# Designing a helical minibinder against a DUF4174 protein

How can a binder cover exposed hydrophobic side chains when charged ones lie all around them? Burying nonpolar surface is usually favorable, but taking water from a charge is costly unless a partner replaces it. This site on a DUF4174 domain-containing protein from Rhodobacterales poses that problem to an 84-residue minibinder. All structures and binding outcomes here are computed predictions, with no affinity measurements behind them.

Target sequence: MADTDNLNDFLWQSRPVVVFADSENDPRFEQQMALLEAQADALAERDIVVLTDTDASLKSPLRNTLRPRGFMIALIGKDGGVKLRKASPWDVRELTRVVDKMPMRQREVRDRREVDAAQE

Starting binder: SEEDRKDLAELLALIKKFLAELNKKEFKTKDEVEKFGEDTKKEFEKEIKNASPKVKKIAEDEFDEFLYEVQKLYKKLEKLEEAQ

The predicted pose of the binder on its target:
């Protein structure tokens, strides 16, 4: 299972997307994971890491922090703040659009383009 | 409104203070930068708590710009530490 306070391990490095369900056999969980896997490159480009927690009985530290009920997907910013929560499967294109509207992400993209242009 | 203008001005001044502190302090490790980011986020969240939605949106976007500067410094120090 995901380790507790490990959201702190992602600070300033990654944007955790945490997917909760009461069971790995939940159809919503299966749908969400398939959507995320299909877009792995787009997620990686945005520094998104996917974490899962499918056993509420273990009372994992992620559950203590985010307190889901049943199926939930959450996006956590690089600053550790919860940016969005949804109780139903999330369209990954919408997820990437939410990230792309963040001022920090816009700065990351611009600075990467400037570095790439300088190395031509 | 006049109250919104005052709230926004105070929040923007707070962010400017954080930027000044970021540029002035000599950070030696990525952990020091991480702690600074956490401390400024906690202070900002306390000060923005009762602001209107309009003020919150503007101030949060400006704070996110500040956080990008924190991220850049963190990554710089992380690379230096990995080279050791």
């Amino acid at each position: 299972m995901a380790d507790t306070d490990n959201l702190n391990d992602f600070l300033w490095q990654s944007r955790p997307v945490v997917v909760f369900a009461d069971s790995e056999n939940d159809p919503r969980f299966e749908q969400q994971m398939a959507l995320l896997e299909a877009q792995a490159d787009a997620l990686a480009e945005r520094d998104i890491v996917v974490l899962t927690d499918t056993d509420a009985s273990l009372k994992s530290p992620l559950r203590n922090t985010l307190r889901p009920r049943g199926f939930m997907i959450a996006l956590i910013g690089k600053d550790g703040g919860v940016k969005l929560r949804k109780a139903s499967p999330w369209d990954v294109r919408e997820l990437t659009r939410v990230v792309d509207k963040m001022p920090m992400r816009q700065r990351e993209v611009r600075d990467r383009r400037e570095v790439d242009a300088a190395q031509e | 409104s006049e109250e919104d203008r005052k709230d926004l001005a105070e929040l923007l001044a707070l962010i400017k203070k954080f930027l000044a502190e970021l540029n002035k302090k000599e950070f030696k490790t990525k952990d020091e930068v991480e702690k600074f980011g956490e401390d400024t986020k906690k202070e900002f969240e306390k000060e923005i708590k009762n602001a209107s939605p309009k003020v919150k949106k503007i101030a949060e976007d400006e704070f996110d710009e500040f956080l990008y500067e924190v991220q850049k410094l963190y990554k710089k120090l992380e690379k230096l530490e990995e080279a050791q």

The target presents loop residues, including Leu11, Trp12, Gln13, Lys78 and Asp79, and a helical stretch bearing Pro103, Met104, Arg107, Glu108 and Asp111. The binder faces them with helices 2 and 3. Each step makes a change to the template, the best design so far, and is judged against it.

## 1. K41M

With K41M in binder helix 2, predicted affinity is lower. Lys41 packs against the target's Asp79 and forms a salt bridge with it. Methionine has similar reach but no charge, and the variant cannot be placed reliably, perhaps because that pairing is gone.

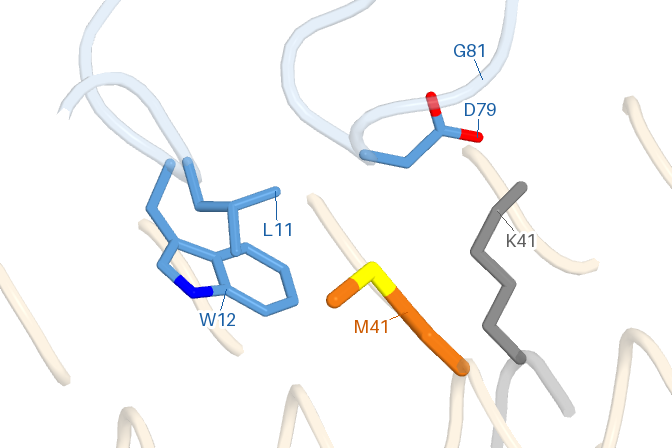
K41M near target Leu11, Trp12, Asp79 and Gly81, with the old side chain gray, the new one orange and target residues blue. Here and below, any dashes link polar atoms that lie close in one sampled model; only those that persist from model to model count as bonds in the text.

## 2. V70R

V70R, in helix 3, makes the modelled interaction weaker. The binder's Val70 rests against target Trp12, whereas the arginine variant has no dependable binding geometry. A long, charged side chain may fit poorly where a compact hydrocarbon meets the ring.

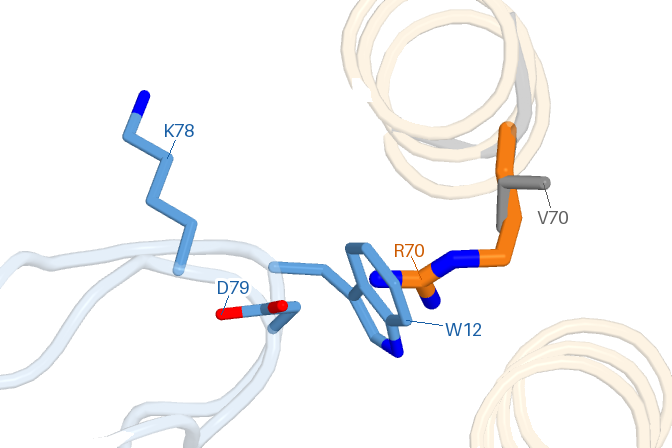
V70R laid onto the earlier pose, near target Trp12, Lys78 and Asp79.

## 3. K41G

The K41G variant is inferior by the score. Glycine removes the side chain that meets target Asp79, and the arrangement of the complex becomes uncertain. Besides lacking the charge, glycine may loosen the helix.

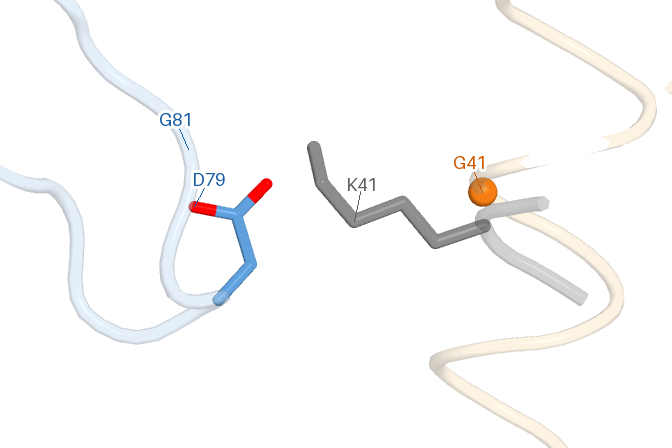
K41G beside target Asp79 and Gly81.

## 4. K41N

K41N lowers predicted affinity. Asparagine can hydrogen-bond, but it is short and neutral, and no clear binding mode emerges. Like methionine and glycine, it cannot form a salt bridge with target Asp79, the simplest explanation for keeping Lys41.

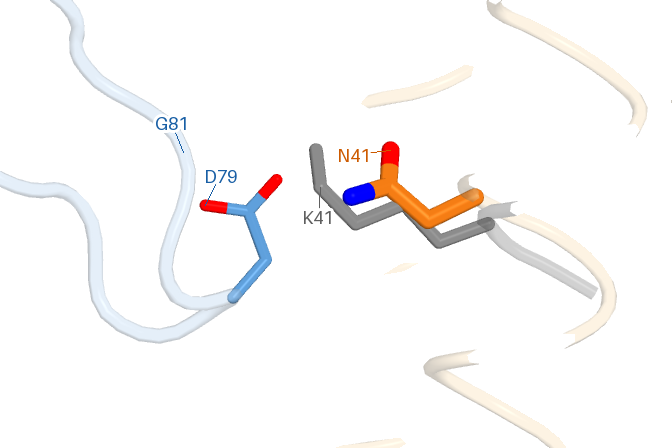
K41N with target Asp79 and Gly81.

## 5. D64R

The modelled interaction gets weaker with D64R in helix 3. The binder's Asp64 lies against target Pro103 and hydrogen-bonds to the backbone of Met104. Arginine's side chain cannot accept a hydrogen bond from a backbone NH, which may be why the variant's position is unresolved.

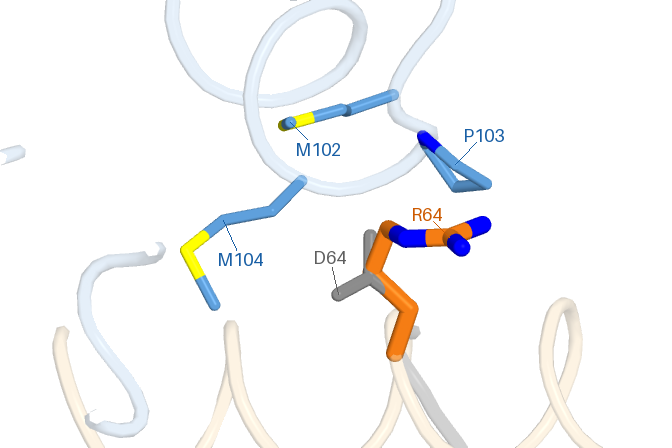
D64R overlaid on the earlier pose, near target Met102, Pro103 and Met104.

## 6. Q71A

Q71A, in helix 3, raises predicted affinity and becomes the template. Gln71 lies against target Lys78 and hydrogen-bonds to both it and Glu108. Alanine gives those up and touches Trp12 instead, while the binder's Lys75 no longer sits close to the like-charged Lys78. Nonpolar contact and reduced repulsion may outweigh hydrogen bonds that water could equally supply.

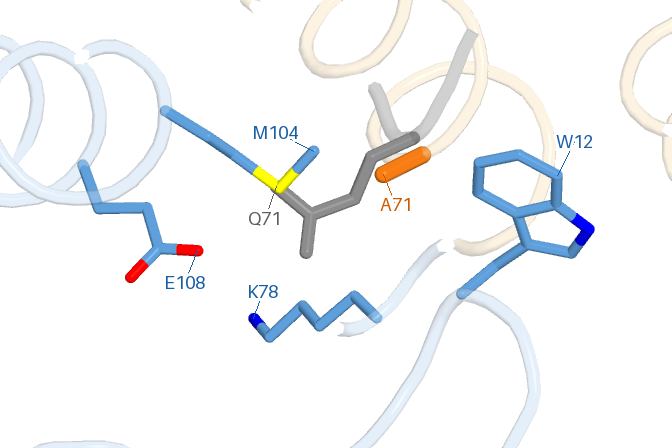
Q71A among target Trp12, Lys78, Met104 and Glu108.

## 7. L67F

Predicted affinity is much lower with L67F. In helix 3, Leu67 nestles against target Trp12 and Asp79, but the phenylalanine variant has no trustworthy placement. Both residues are hydrophobic, so the ring's bulk and rigidity are the likely trouble.

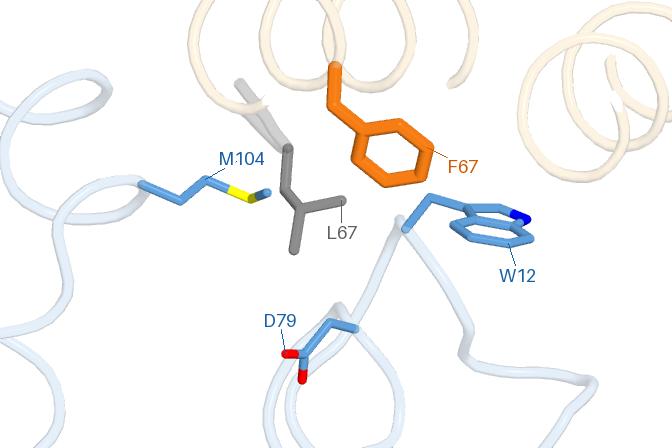
L67F near target Trp12, Asp79 and Met104.

## 8. G37L

G37L is far inferior by the score. Gly37, in binder helix 2, only grazes target Trp12, and with leucine there the docking becomes uncertain. What looks like a gap to fill may be clearance that lets the helix approach.

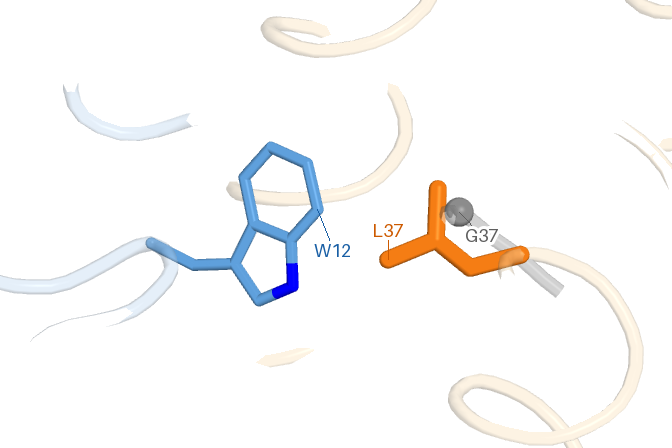
G37L next to target Trp12.

## 9. D64S

D64S greatly weakens the modelled interaction. In this template, Asp64 touches target Pro103 and Met104 and retains its backbone hydrogen bond. The serine variant settles into no convincing complex, suggesting that a short, neutral hydroxyl cannot stand in for the carboxylate.

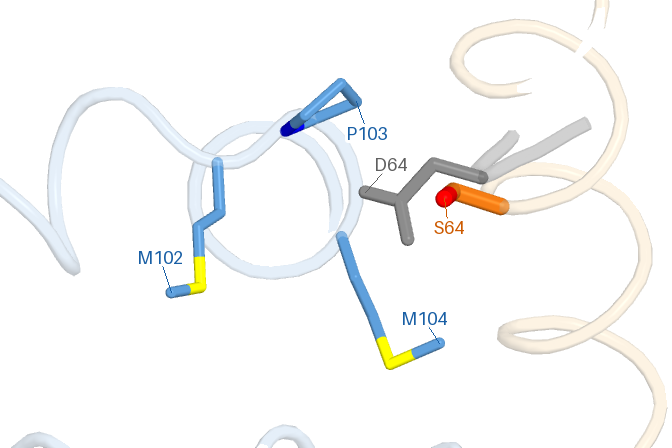
D64S beside target Met102, Pro103 and Met104.

## 10. E65I

With E65I in helix 3, predicted affinity is much higher, and the change joins Q71A in the template. Glu65 packs against target Pro103 and Arg107 and forms a salt bridge with the arginine; isoleucine keeps only the packing. The binder's Glu69 also loses its bridge to Arg107, and Lys72 is no longer near that positive charge. Covering the proline ring and the arginine's hydrocarbon stem, with less repulsion, plausibly counts for more than exposed ion pairs.

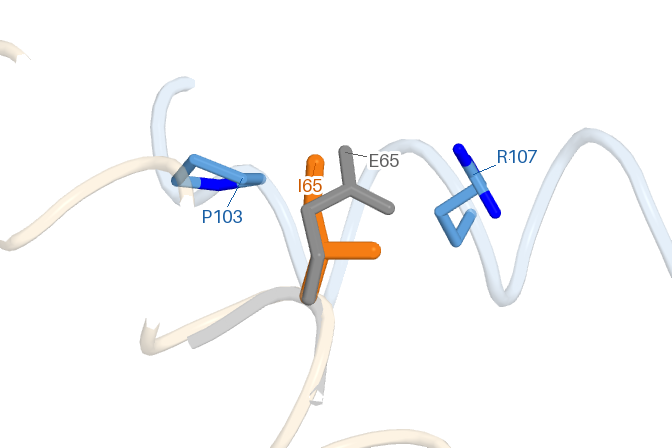
E65I with target Pro103 and Arg107.

## 11. Y74K

The modelled interaction gets much weaker with Y74K. Tyr74, in binder helix 3, lies against target Trp12 and Gln13, while the lysine variant cannot be positioned with confidence. A flexible, charged chain probably fails to replace the ring's broad face.

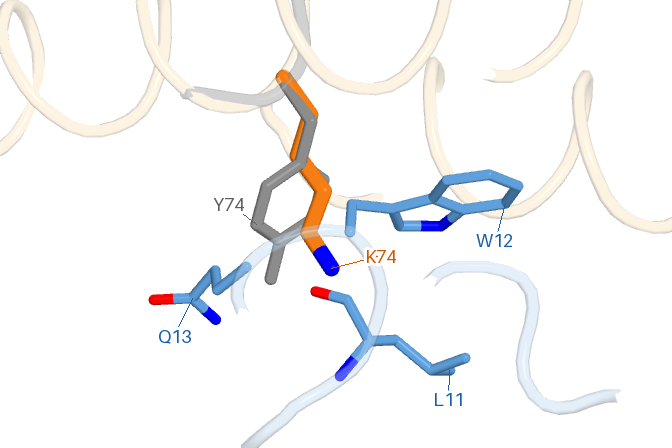
Y74K superimposed on the earlier pose, near target Leu11, Trp12 and Gln13.

## 12. D64W

D64W sharply lowers predicted affinity. Tryptophan offers more surface to target Pro103 and Met104 than aspartate does, yet no reliable complex results. As with arginine and serine, the missing carboxylate is a likely cause, and bulk may add to it.

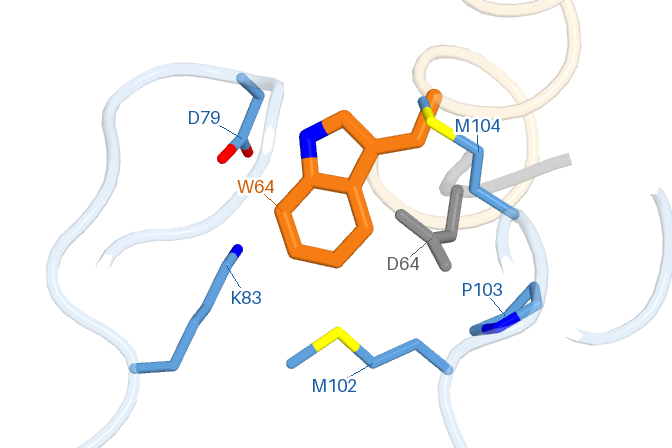
D64W near target Asp79, Lys83, Met102, Pro103 and Met104.

## 13. A71V

A71V is superior by the score, so valine replaces alanine in the template, alongside Ile65. Ala71 touches target Trp12; Val71 keeps that contact and also reaches Lys78 and Met104. The progression from glutamine through alanine to valine suggests a space suited to a compact nonpolar group.

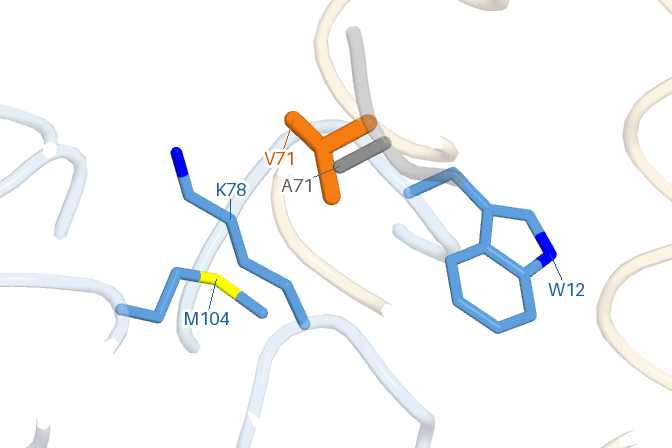
A71V among target Trp12, Lys78 and Met104.

## 14. E34S

E34S, in helix 2, strengthens the modelled interaction and is carried forward. In the template, Glu34 simply leans on target Trp12, whereas Ser34 hydrogen-bonds to it. A small hydroxyl may satisfy a polar group there without the cost of holding a charge against a largely nonpolar residue.

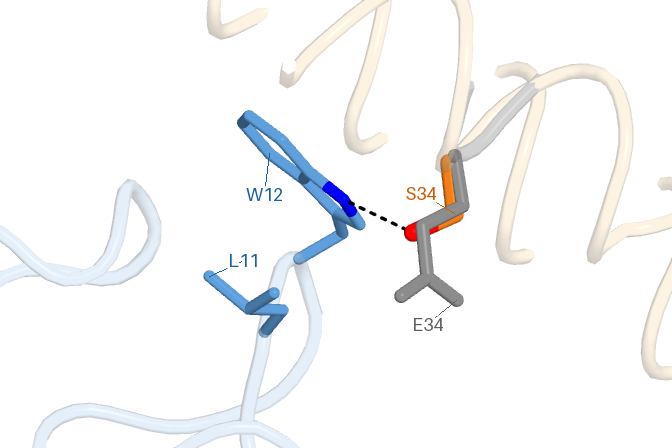
E34S beside target Leu11 and Trp12.

## 15. D64E

Predicted affinity is essentially unchanged by D64E, and the template keeps aspartate. Glutamate preserves both the contact with target Pro103 and Met104 and the hydrogen bond to the Met104 backbone. This supports the inference that the carboxylate matters more than its exact reach.

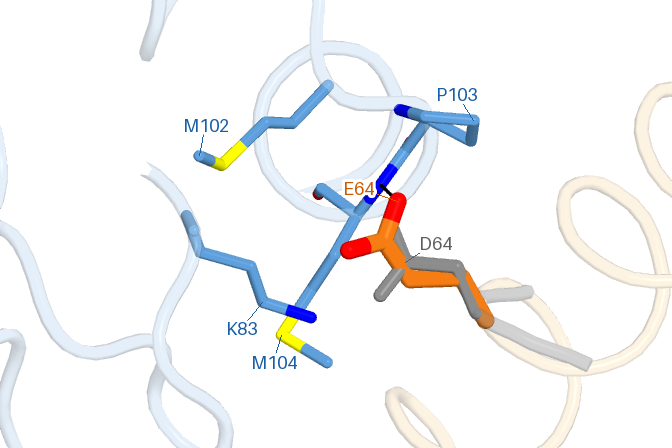
D64E near target Lys83, Met102, Pro103 and Met104.

## 16. E62K

E62K leaves the modelled interaction about the same and is not adopted. Neither glutamate nor lysine at this helix 3 position makes a lasting contact with the target, which probably explains why reversing the charge matters so little.

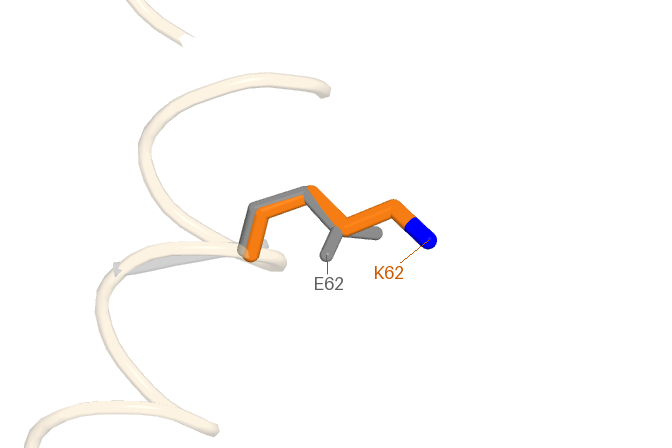
E62K, with no target residue close enough to draw.

## 17. D64R

On the present template, D64R is far inferior by the score. Asp64 still touches target Pro103 and Met104 and bonds to the latter's backbone, and arginine again leaves the binding geometry in doubt. The gains elsewhere do not appear to make the carboxylate dispensable.

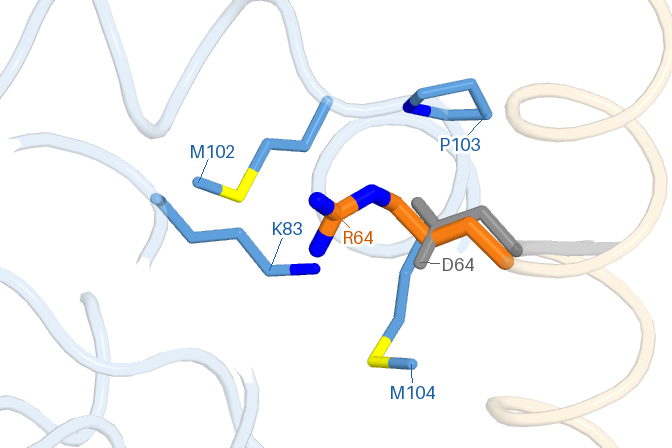
D64R laid over the earlier pose, near target Lys83, Met102, Pro103 and Met104.

## What this target wants

The best design comes from step 14 and differs from the start by E34S, E65I and Q71V. Its predicted affinity is much higher than the starting binder's, and its interface is modelled with confidence.

Final binder: SEEDRKDLAELLALIKKFLAELNKKEFKTKDEVSKFGEDTKKEFEKEIKNASPKVKKIAEDEFDIFLYEVVKLYKKLEKLEEAQ

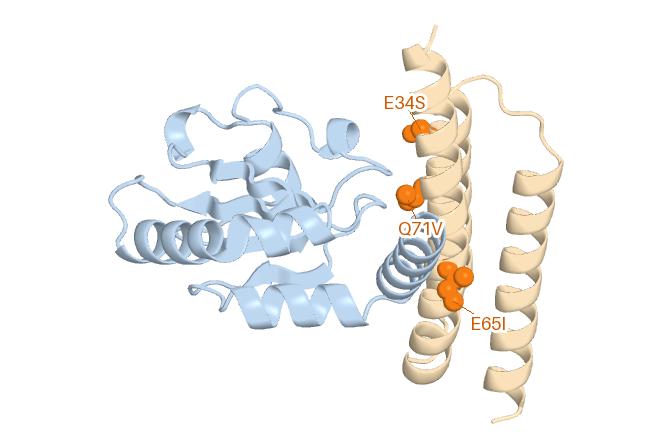
The final complex, with the target pale blue, the binder pale orange and side chains that differ from the start as orange spheres.

The predictions favor a closely fitted surround for target Trp12: nonpolar Leu67, Val70 and Val71, aromatic Tyr74, a hydrogen bond from Ser34, and clearance at Gly37. Against the target's helix, they favor hydrophobic Ile65 over Pro103 and Arg107. The binder's Tyr68 also spans Met104, Arg107, Glu108 and Asp111, hydrogen-bonding to the last, and Lys72 forms a salt bridge with Asp111, though neither position is varied here.

The polar anchors favored are Lys41, paired with target Asp79, and a carboxylate at binder position 64, aspartate or glutamate, for the Met104 backbone. The models argue against removing those anchors, adding bulk at 37 or 67, or placing long positive side chains at 70 or 74. Other polar contacts, such as those of Glu65 and Gln71, are predicted to be worth trading for well-fitted nonpolar packing.